Hydrophobic side chains and charged groups lie close together at this site on YhbY, a ribosome assembly RNA-binding protein from Bacillota. A binder has to cover the greasy parts of its helices while leaving the neighboring charges either a partner or access to water. Here the binder is a nanobody of 121 residues.

The target sequence: MYESKLRSKQRATLRGVAMKLDPILHIGKGGVIDTVIKQADDVLTARELIKVKVLENCEYDSREVANILSDTLQCEVIQVIGSRIVLYRRNPEKGQYDDYL

The starting nanobody: EVQLLESGGGEVQPGGSLRLSCAASGFTFSDYIMHWYRQAPGKQREWVSTILTDGSAYYASSVKGRFTISRDNAKNTLYLQMSSLRAEDTAVYYCAKDPRPRRLAFRNLYWGQGTLVTVKP

The predicted pose of the binder on its target:
């Protein structure tokens, strides 16, 4: 299982930033299929902080999807609210959110 | 009937290497996401690595950089190359199959019988 490396204050800051993000990925009826995993990996590398939407036809709830993605991609789950998941993974070559943390 | 048969376990010195194999049958191997798990004595079974149908690989932080998961779809075989082995890597290693094609769920997995890896001090 992935273990968080962020403090509570850092997580709260990222939640605030993420409020304005639109979902970049959607998880639908097929669940967490391998193409979705690769897309999530790529966008985490590029953007570091992303929002994912779990569609109503997905058989897994948002927490389950968040856990699958976090465990596989070794990323932080910043927030799970309703159908939306906020994920964070620092890219050492970017550190786009380092000033916030 | 889904069958997963691990082999390649044994005793090794710290810093040593082993290669585990998992022979798969009873399903279209190339269509499924596959995993390695391990269980140390007295501990819960833990995830080690996952390989997608296209060969993309993901690892637990404790083994990243030391272990390599791979697959040979022509031979229906999953592999785990282990290097820089440490005492904490001592465990029974299990091959596991996700139940549905191309999907990752980490639940309702099909399991092999396991192969023991012992890293002696």
């Amino acid at each position: 299982m992935y273990e968080s490396k962020l403090r509570s204050k850092q997580r709260a800051t990222l939640r605030g930033v993420a409020m304005k993000l639109d979902p970049i990925l959607h998880i639908g009826k097929g669940g967490v299929i391998d193409t979705v995993i690769k897309q999530a990996d790529d966008v985490l590398t590029a953007r570091e902080l992303i929002k994912v939407k779990v569609l109503e036809n997905c058989e897994y709830d948002s927490r389950e999807v968040a856990n699958i993605l976090s465990d596989t991609l070794q990323c932080e789950v910043i927030q799970v609210i309703g159908s939306r998941i906020v994920l964070y993974r620092r890219n050492p070559e970017k550190g786009q959110y380092d000033d916030y943390l | 009937e889904v069958q997963l048969l691990e082999s390649g376990g044994g005793e090794v010195q710290p810093g040593g290497s082993l290669r585990l194999s998992c022979a798969a049958s009873g399903f279209t191997f190339s269509d499924y996401i596959m995993h390695w798990y391990r269980q140390a004595p007295g501990k819960q079974r833990e995830w080690v690595s996952t390989i997608l149908t296209d060969g993309s690989a993901y690892y637990a932080s404790s083994v990243k950089g030391r272990f390599t998961i791979s697959r040979d779809n022509a031979k229906n075989t999953l592999y785990l190359q282990m290097s820089s082995l440490r005492a904490e890597d001592t465990a029974v290693y299990y091959c596991a199959k996700d139940p549905r094609p191309r999907r990752l769920a980490f639940r309702n997995l099909y399991w092999g019988q396991g192969t023991l890896v012992t890293v002696k001090p």

Every structure and every shift in binding below is computed, not measured. Each design alters the incumbent, the best design so far. At the start, the nanobody's CDR2 loop sits against the target's D34, I37, K38, T72 and L73, while CDR3 runs along the target's backbone and reaches E59, E64 and I68.

What does S56W do to binding? It weakens predicted binding. In CDR2, S56 only grazes the target's K38, whereas tryptophan rests against it. The added contact does not explain the loss, though a bulky ring may crowd a lysine already paired with the binder's D54.

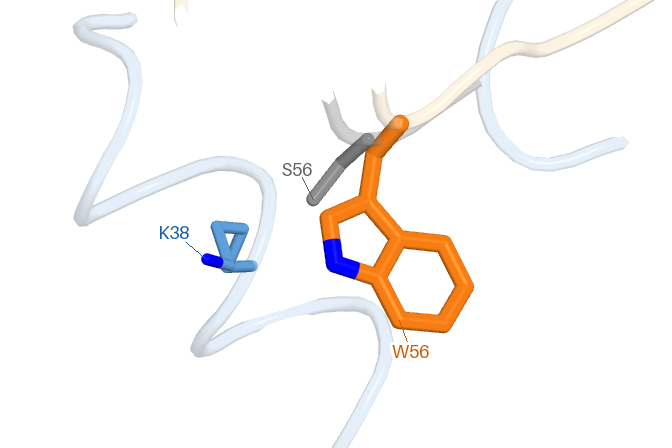
S56W beside the target's K38, with the old side chain in gray, the new one in orange and the target in blue. Dashes in these pictures mark polar contacts in a single prediction; the discussion ignores those that don't recur across predictions.

Is L52R an improvement? No, it is a large predicted regression. The CDR2 leucine lies against the target's D34, I37 and K38, and with arginine no reliable binding arrangement emerges. A long, positive side chain probably suits neither I37 nor K38.

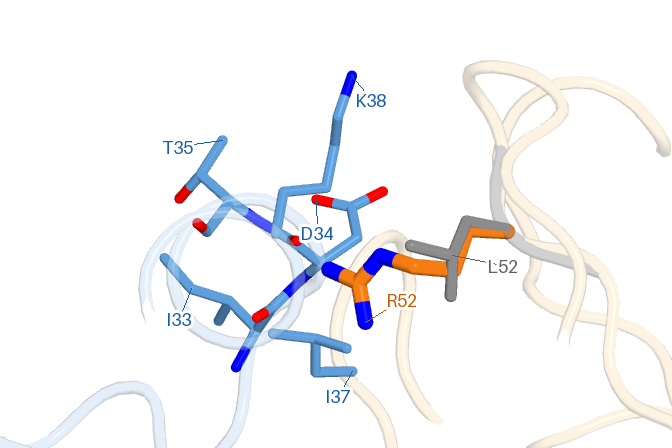
L52R overlaid on the earlier pose, with the target's D34, I37 and K38.

How does L52V/Y58G affect binding? It is predicted to impair it severely. Valine shortens position 52, and glycine removes the CDR2 ring that covers the target's I37, T72 and L73. The nanobody's placement becomes uncertain, plausibly from lost packing at either position or both.

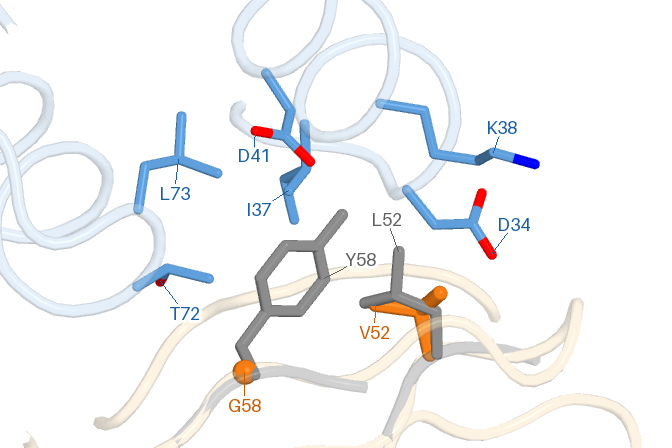
L52V/Y58G overlaid on the earlier pose, with the target's D34, I37, K38, T72 and L73.

Could Y58S boost affinity? No, expected affinity falls sharply. Serine keeps a hydroxyl but cannot span the target's I37, T72 and L73 as tyrosine does, and the complex is again poorly defined. This single change suggests that the ring matters.

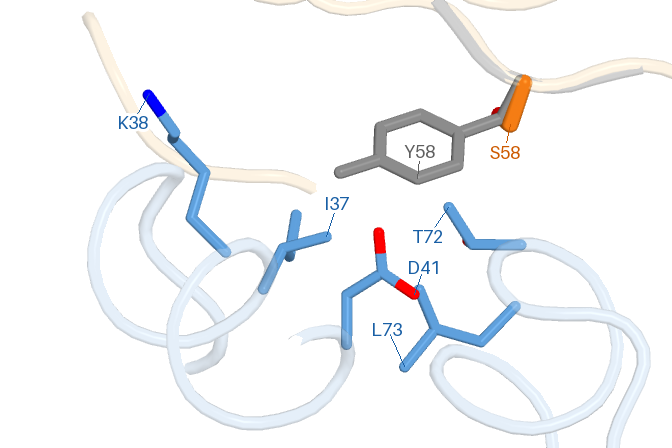
Y58S overlaid on the earlier pose, with the target's I37, D41, T72 and L73.

What does R102S/L104H do to binding? It greatly weakens modelled binding. In CDR3, R102 and L104 make backbone-to-backbone hydrogen bonds with the target's D34 and V32, respectively, and the leucine nestles among I37, I68 and T72. The variant has no dependable pose. Polar histidine may fit that greasy patch poorly, but serine could share the blame.

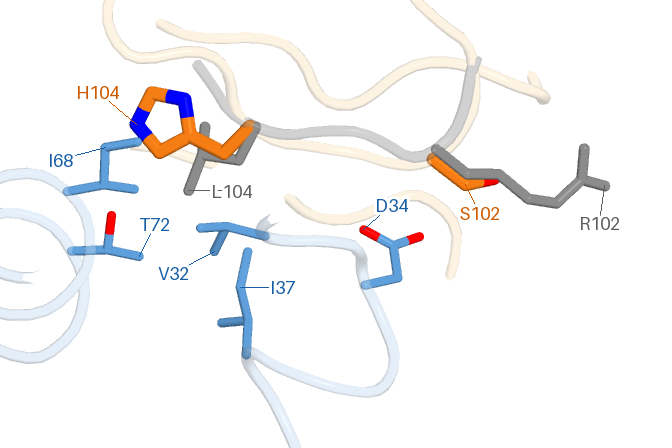
R102S/L104H with the target's V32, D34, I37, I68 and T72.

Does L104F/R107W improve on the incumbent? No, computed binding is far worse. Phenylalanine brings a rigid ring to the leucine's patch, while tryptophan replaces a CDR3 arginine that leans on the target's Y60 and forms a salt bridge with E64. The new contacts cannot be trusted, so crowding and lost charge both remain possible causes.

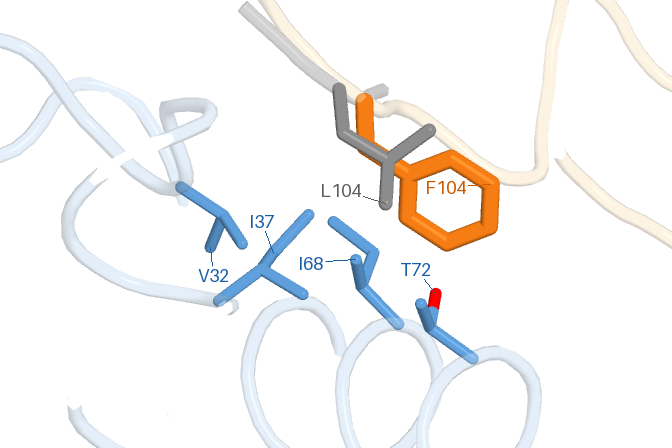
L104F with the target's V32, I37, I68 and T72.

What effect does L104I/R107K have? It enhances predicted binding, and this design replaces the starting nanobody as the incumbent. I104 keeps the backbone bond to the target's V32 and the packing against I37 and T72, while trading contact with I68 for V32. K107 gives up the target's Y60 but retains the salt bridge to E64. Keeping an aliphatic side chain and a positive charge may allow a finer fit, although neither change can be credited alone.

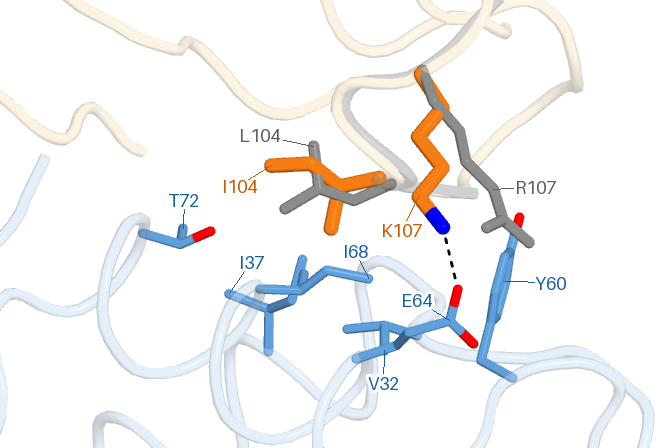
L104I/R107K with the target's V32, I37, Y60, E64, I68 and T72.

Might I33N/Y58F raise affinity? Yes, it is predicted to, and both changes join the incumbent. In CDR1, the binder's I33 hardly reaches the target's D34, but asparagine hydrogen-bonds to it. F58 covers the target's I37, D41, T72 and L73, just as tyrosine does in the previous incumbent.

Elsewhere, the binder's R103 gains a backbone hydrogen bond to D34, its F106 picks up the target's D71, and its I104 stops packing against V32. An amide is a natural partner for a carboxylate, which makes N33 an attractive explanation, but it is not tested separately.

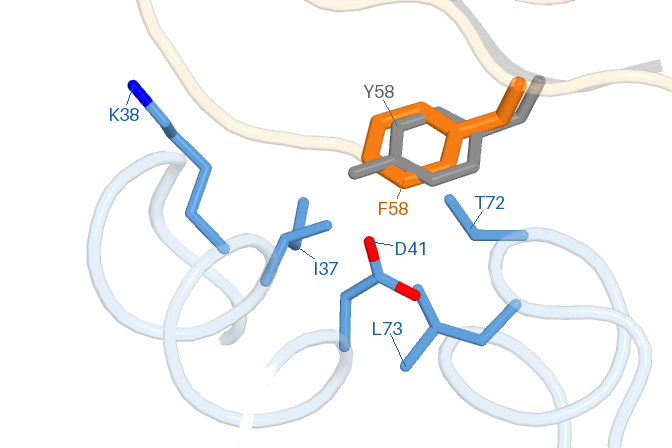
Y58F with the target's I37, K38, D41, T72 and L73.

What happens to binding with L52A/F106M? It weakens drastically in the prediction. Alanine trims the leucine that meets the target's D34 and K38, and flexible methionine replaces the CDR3 ring lying across I68, D71 and T72. No convincing complex results, perhaps because two packing surfaces are disturbed at once.

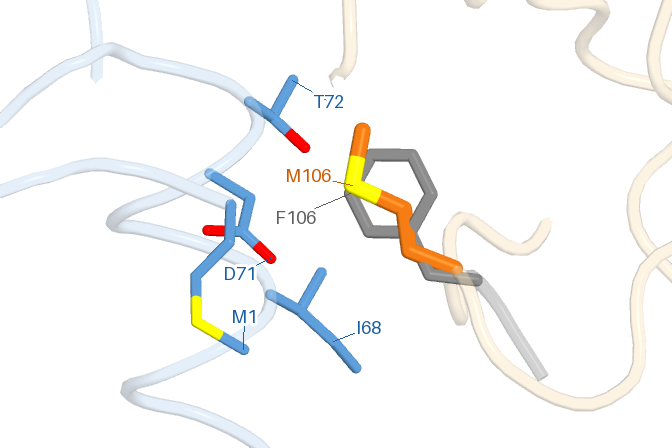
F106M with the target's M1, I68, D71 and T72.

Is D54E a step forward? No, it is a predicted step back. In CDR2, D54 forms a salt bridge with the target's K38, which glutamate merely brushes. The binder's N33 and R103 also lose their hydrogen bonds to the target's D34, and L52 leaves K38, although R102 gains packing against D34. The charge is the same, so the extra methylene seems to upset the local geometry.

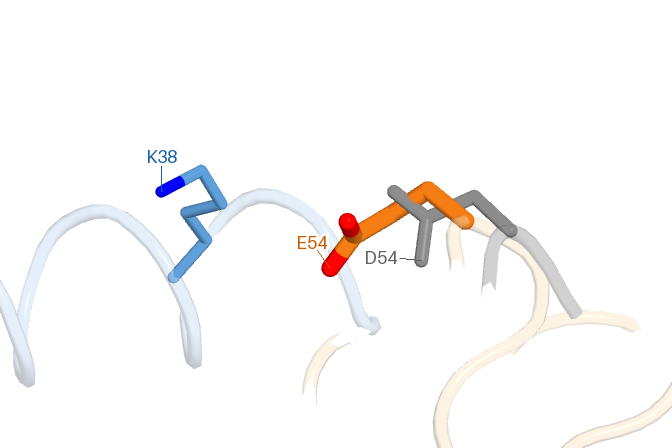
D54E with the target's K38.

How does L52Q/R100Y affect binding? It badly impairs modelled binding. Glutamine puts a polar amide where leucine meets the target's D34 and K38, and tyrosine removes the CDR3 charge that pairs with the target's E59. Either could be responsible, and the pose is too uncertain to reveal new contacts.

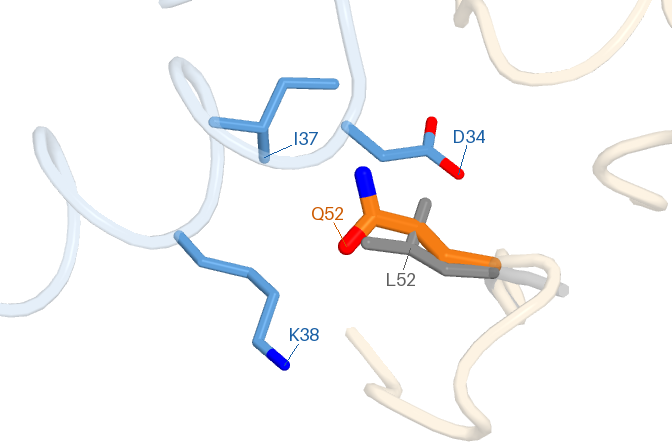
L52Q overlaid on the earlier pose, with the target's D34, I37 and K38.

Could R100W tighten binding? No, it is expected to loosen it. Tryptophan forfeits the salt bridge to the target's E59 and only skims Y60. The binder's R103 takes over E59 but loses its backbone bond to D34, and I104 slips off the target's T72. The substitute salt bridge apparently does not cover these losses.

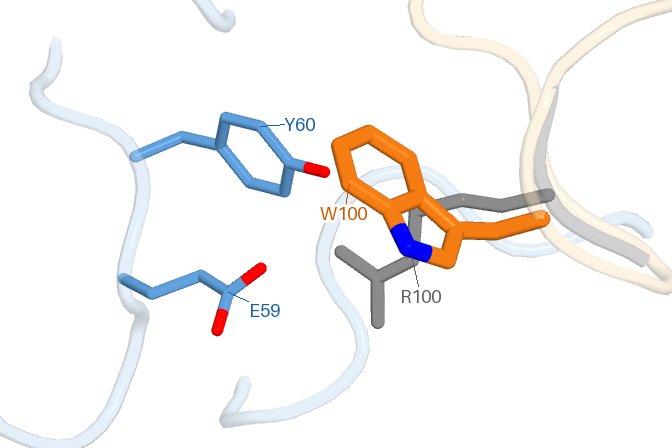
R100W with the target's E59 and Y60.

What does F58S do to binding? Predicted binding becomes far weaker. Without the ring against the target's I37, D41, T72 and L73, the nanobody has no clear placement. This echoes Y58S, suggesting that the intervening changes have not made the ring dispensable.

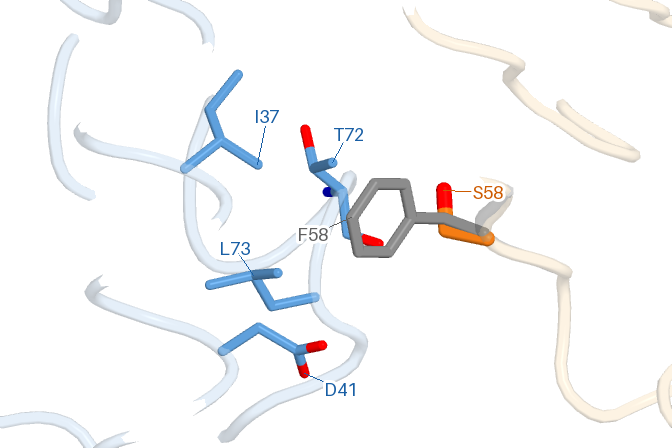
F58S overlaid on the earlier pose, with the target's I37, D41, T72 and L73.

Does F58D offer an improvement? No, it is a steep computed regression. The same ring is gone, and the pose is again unresolved. Aspartate would also bring a negative charge to a largely hydrophobic patch near the target's D41, though the serine results suggest that losing the ring is damaging enough.

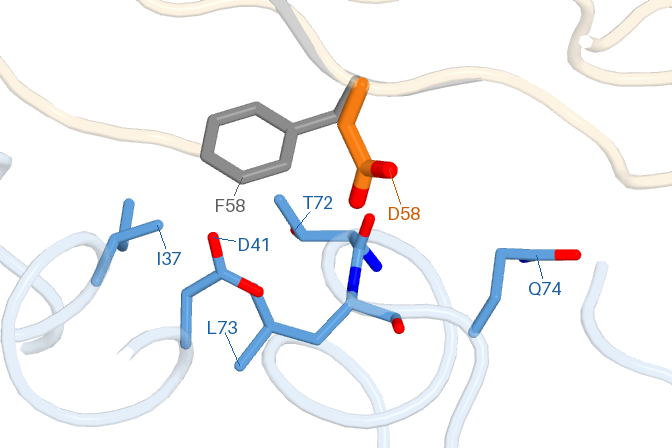
F58D overlaid on the earlier pose, with the target's I37, D41, T72, L73 and Q74.

What effect does Y59R have? It enhances predicted binding, and this design becomes the incumbent. At this CDR2 position, tyrosine and arginine both make only glancing contact with the target's Q74, so the contacts do not explain the gain.

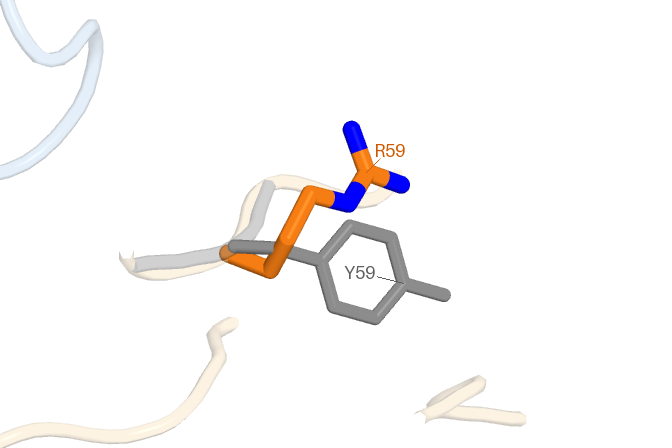
Y59R, with no target residue near enough to be drawn.

Could R59Q/F106G increase affinity? No, modelled affinity drops. Glutamine, like arginine, scarcely meets the target's Q74. Glycine gives up the ring's packing against I68, D71 and T72, keeping only a faint touch on I68. That lost surface is a plausible cause, but removing R59 may contribute too.

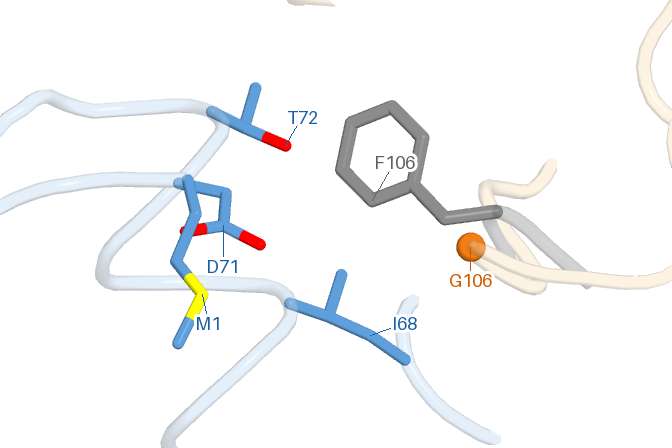
F106G with the target's M1, I68, D71 and T72.

The best design overall is therefore I33N/Y58F/Y59R/L104I/R107K. It is predicted to bind far better than the starting nanobody, with a confidently modelled interface.

Its sequence: EVQLLESGGGEVQPGGSLRLSCAASGFTFSDYNMHWYRQAPGKQREWVSTILTDGSAFRASSVKGRFTISRDNAKNTLYLQMSSLRAEDTAVYYCAKDPRPRRIAFKNLYWGQGTLVTVKP

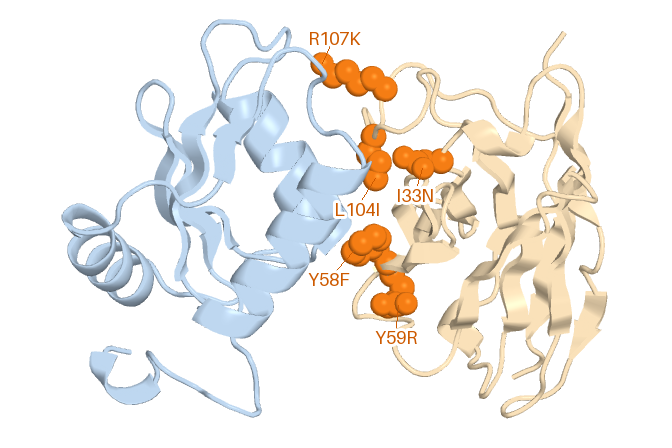
The final complex, with the target in pale blue, the binder in pale orange and the changed side chains as orange spheres.

For this target, the predictions favor hydrophobic packing bordered by well-placed polar partners. They prefer an aromatic ring at binder position 58 over the target's I37, T72 and L73, and leucine at 52 against D34 and K38. An aliphatic side chain at 104, beside the target's I37 and I68 in the final model, and phenylalanine at 106 also look favorable, though that evidence comes only from paired changes. The framework's W47 and S61 add contacts around the target's Q74 but are untested.

Around that packing, the favored binder pairs D54 with the target's K38, R100 with E59, and K107 with E64. Its N33 and T53 hydrogen-bond to the target's D34, its CDR3 backbone bonds to V32 and D34, and arginine is preferred at 59 for reasons that remain unclear. The predictions argue against small polar side chains at 58, arginine at 52, a longer acid at 54, and tryptophan at 56 or 100.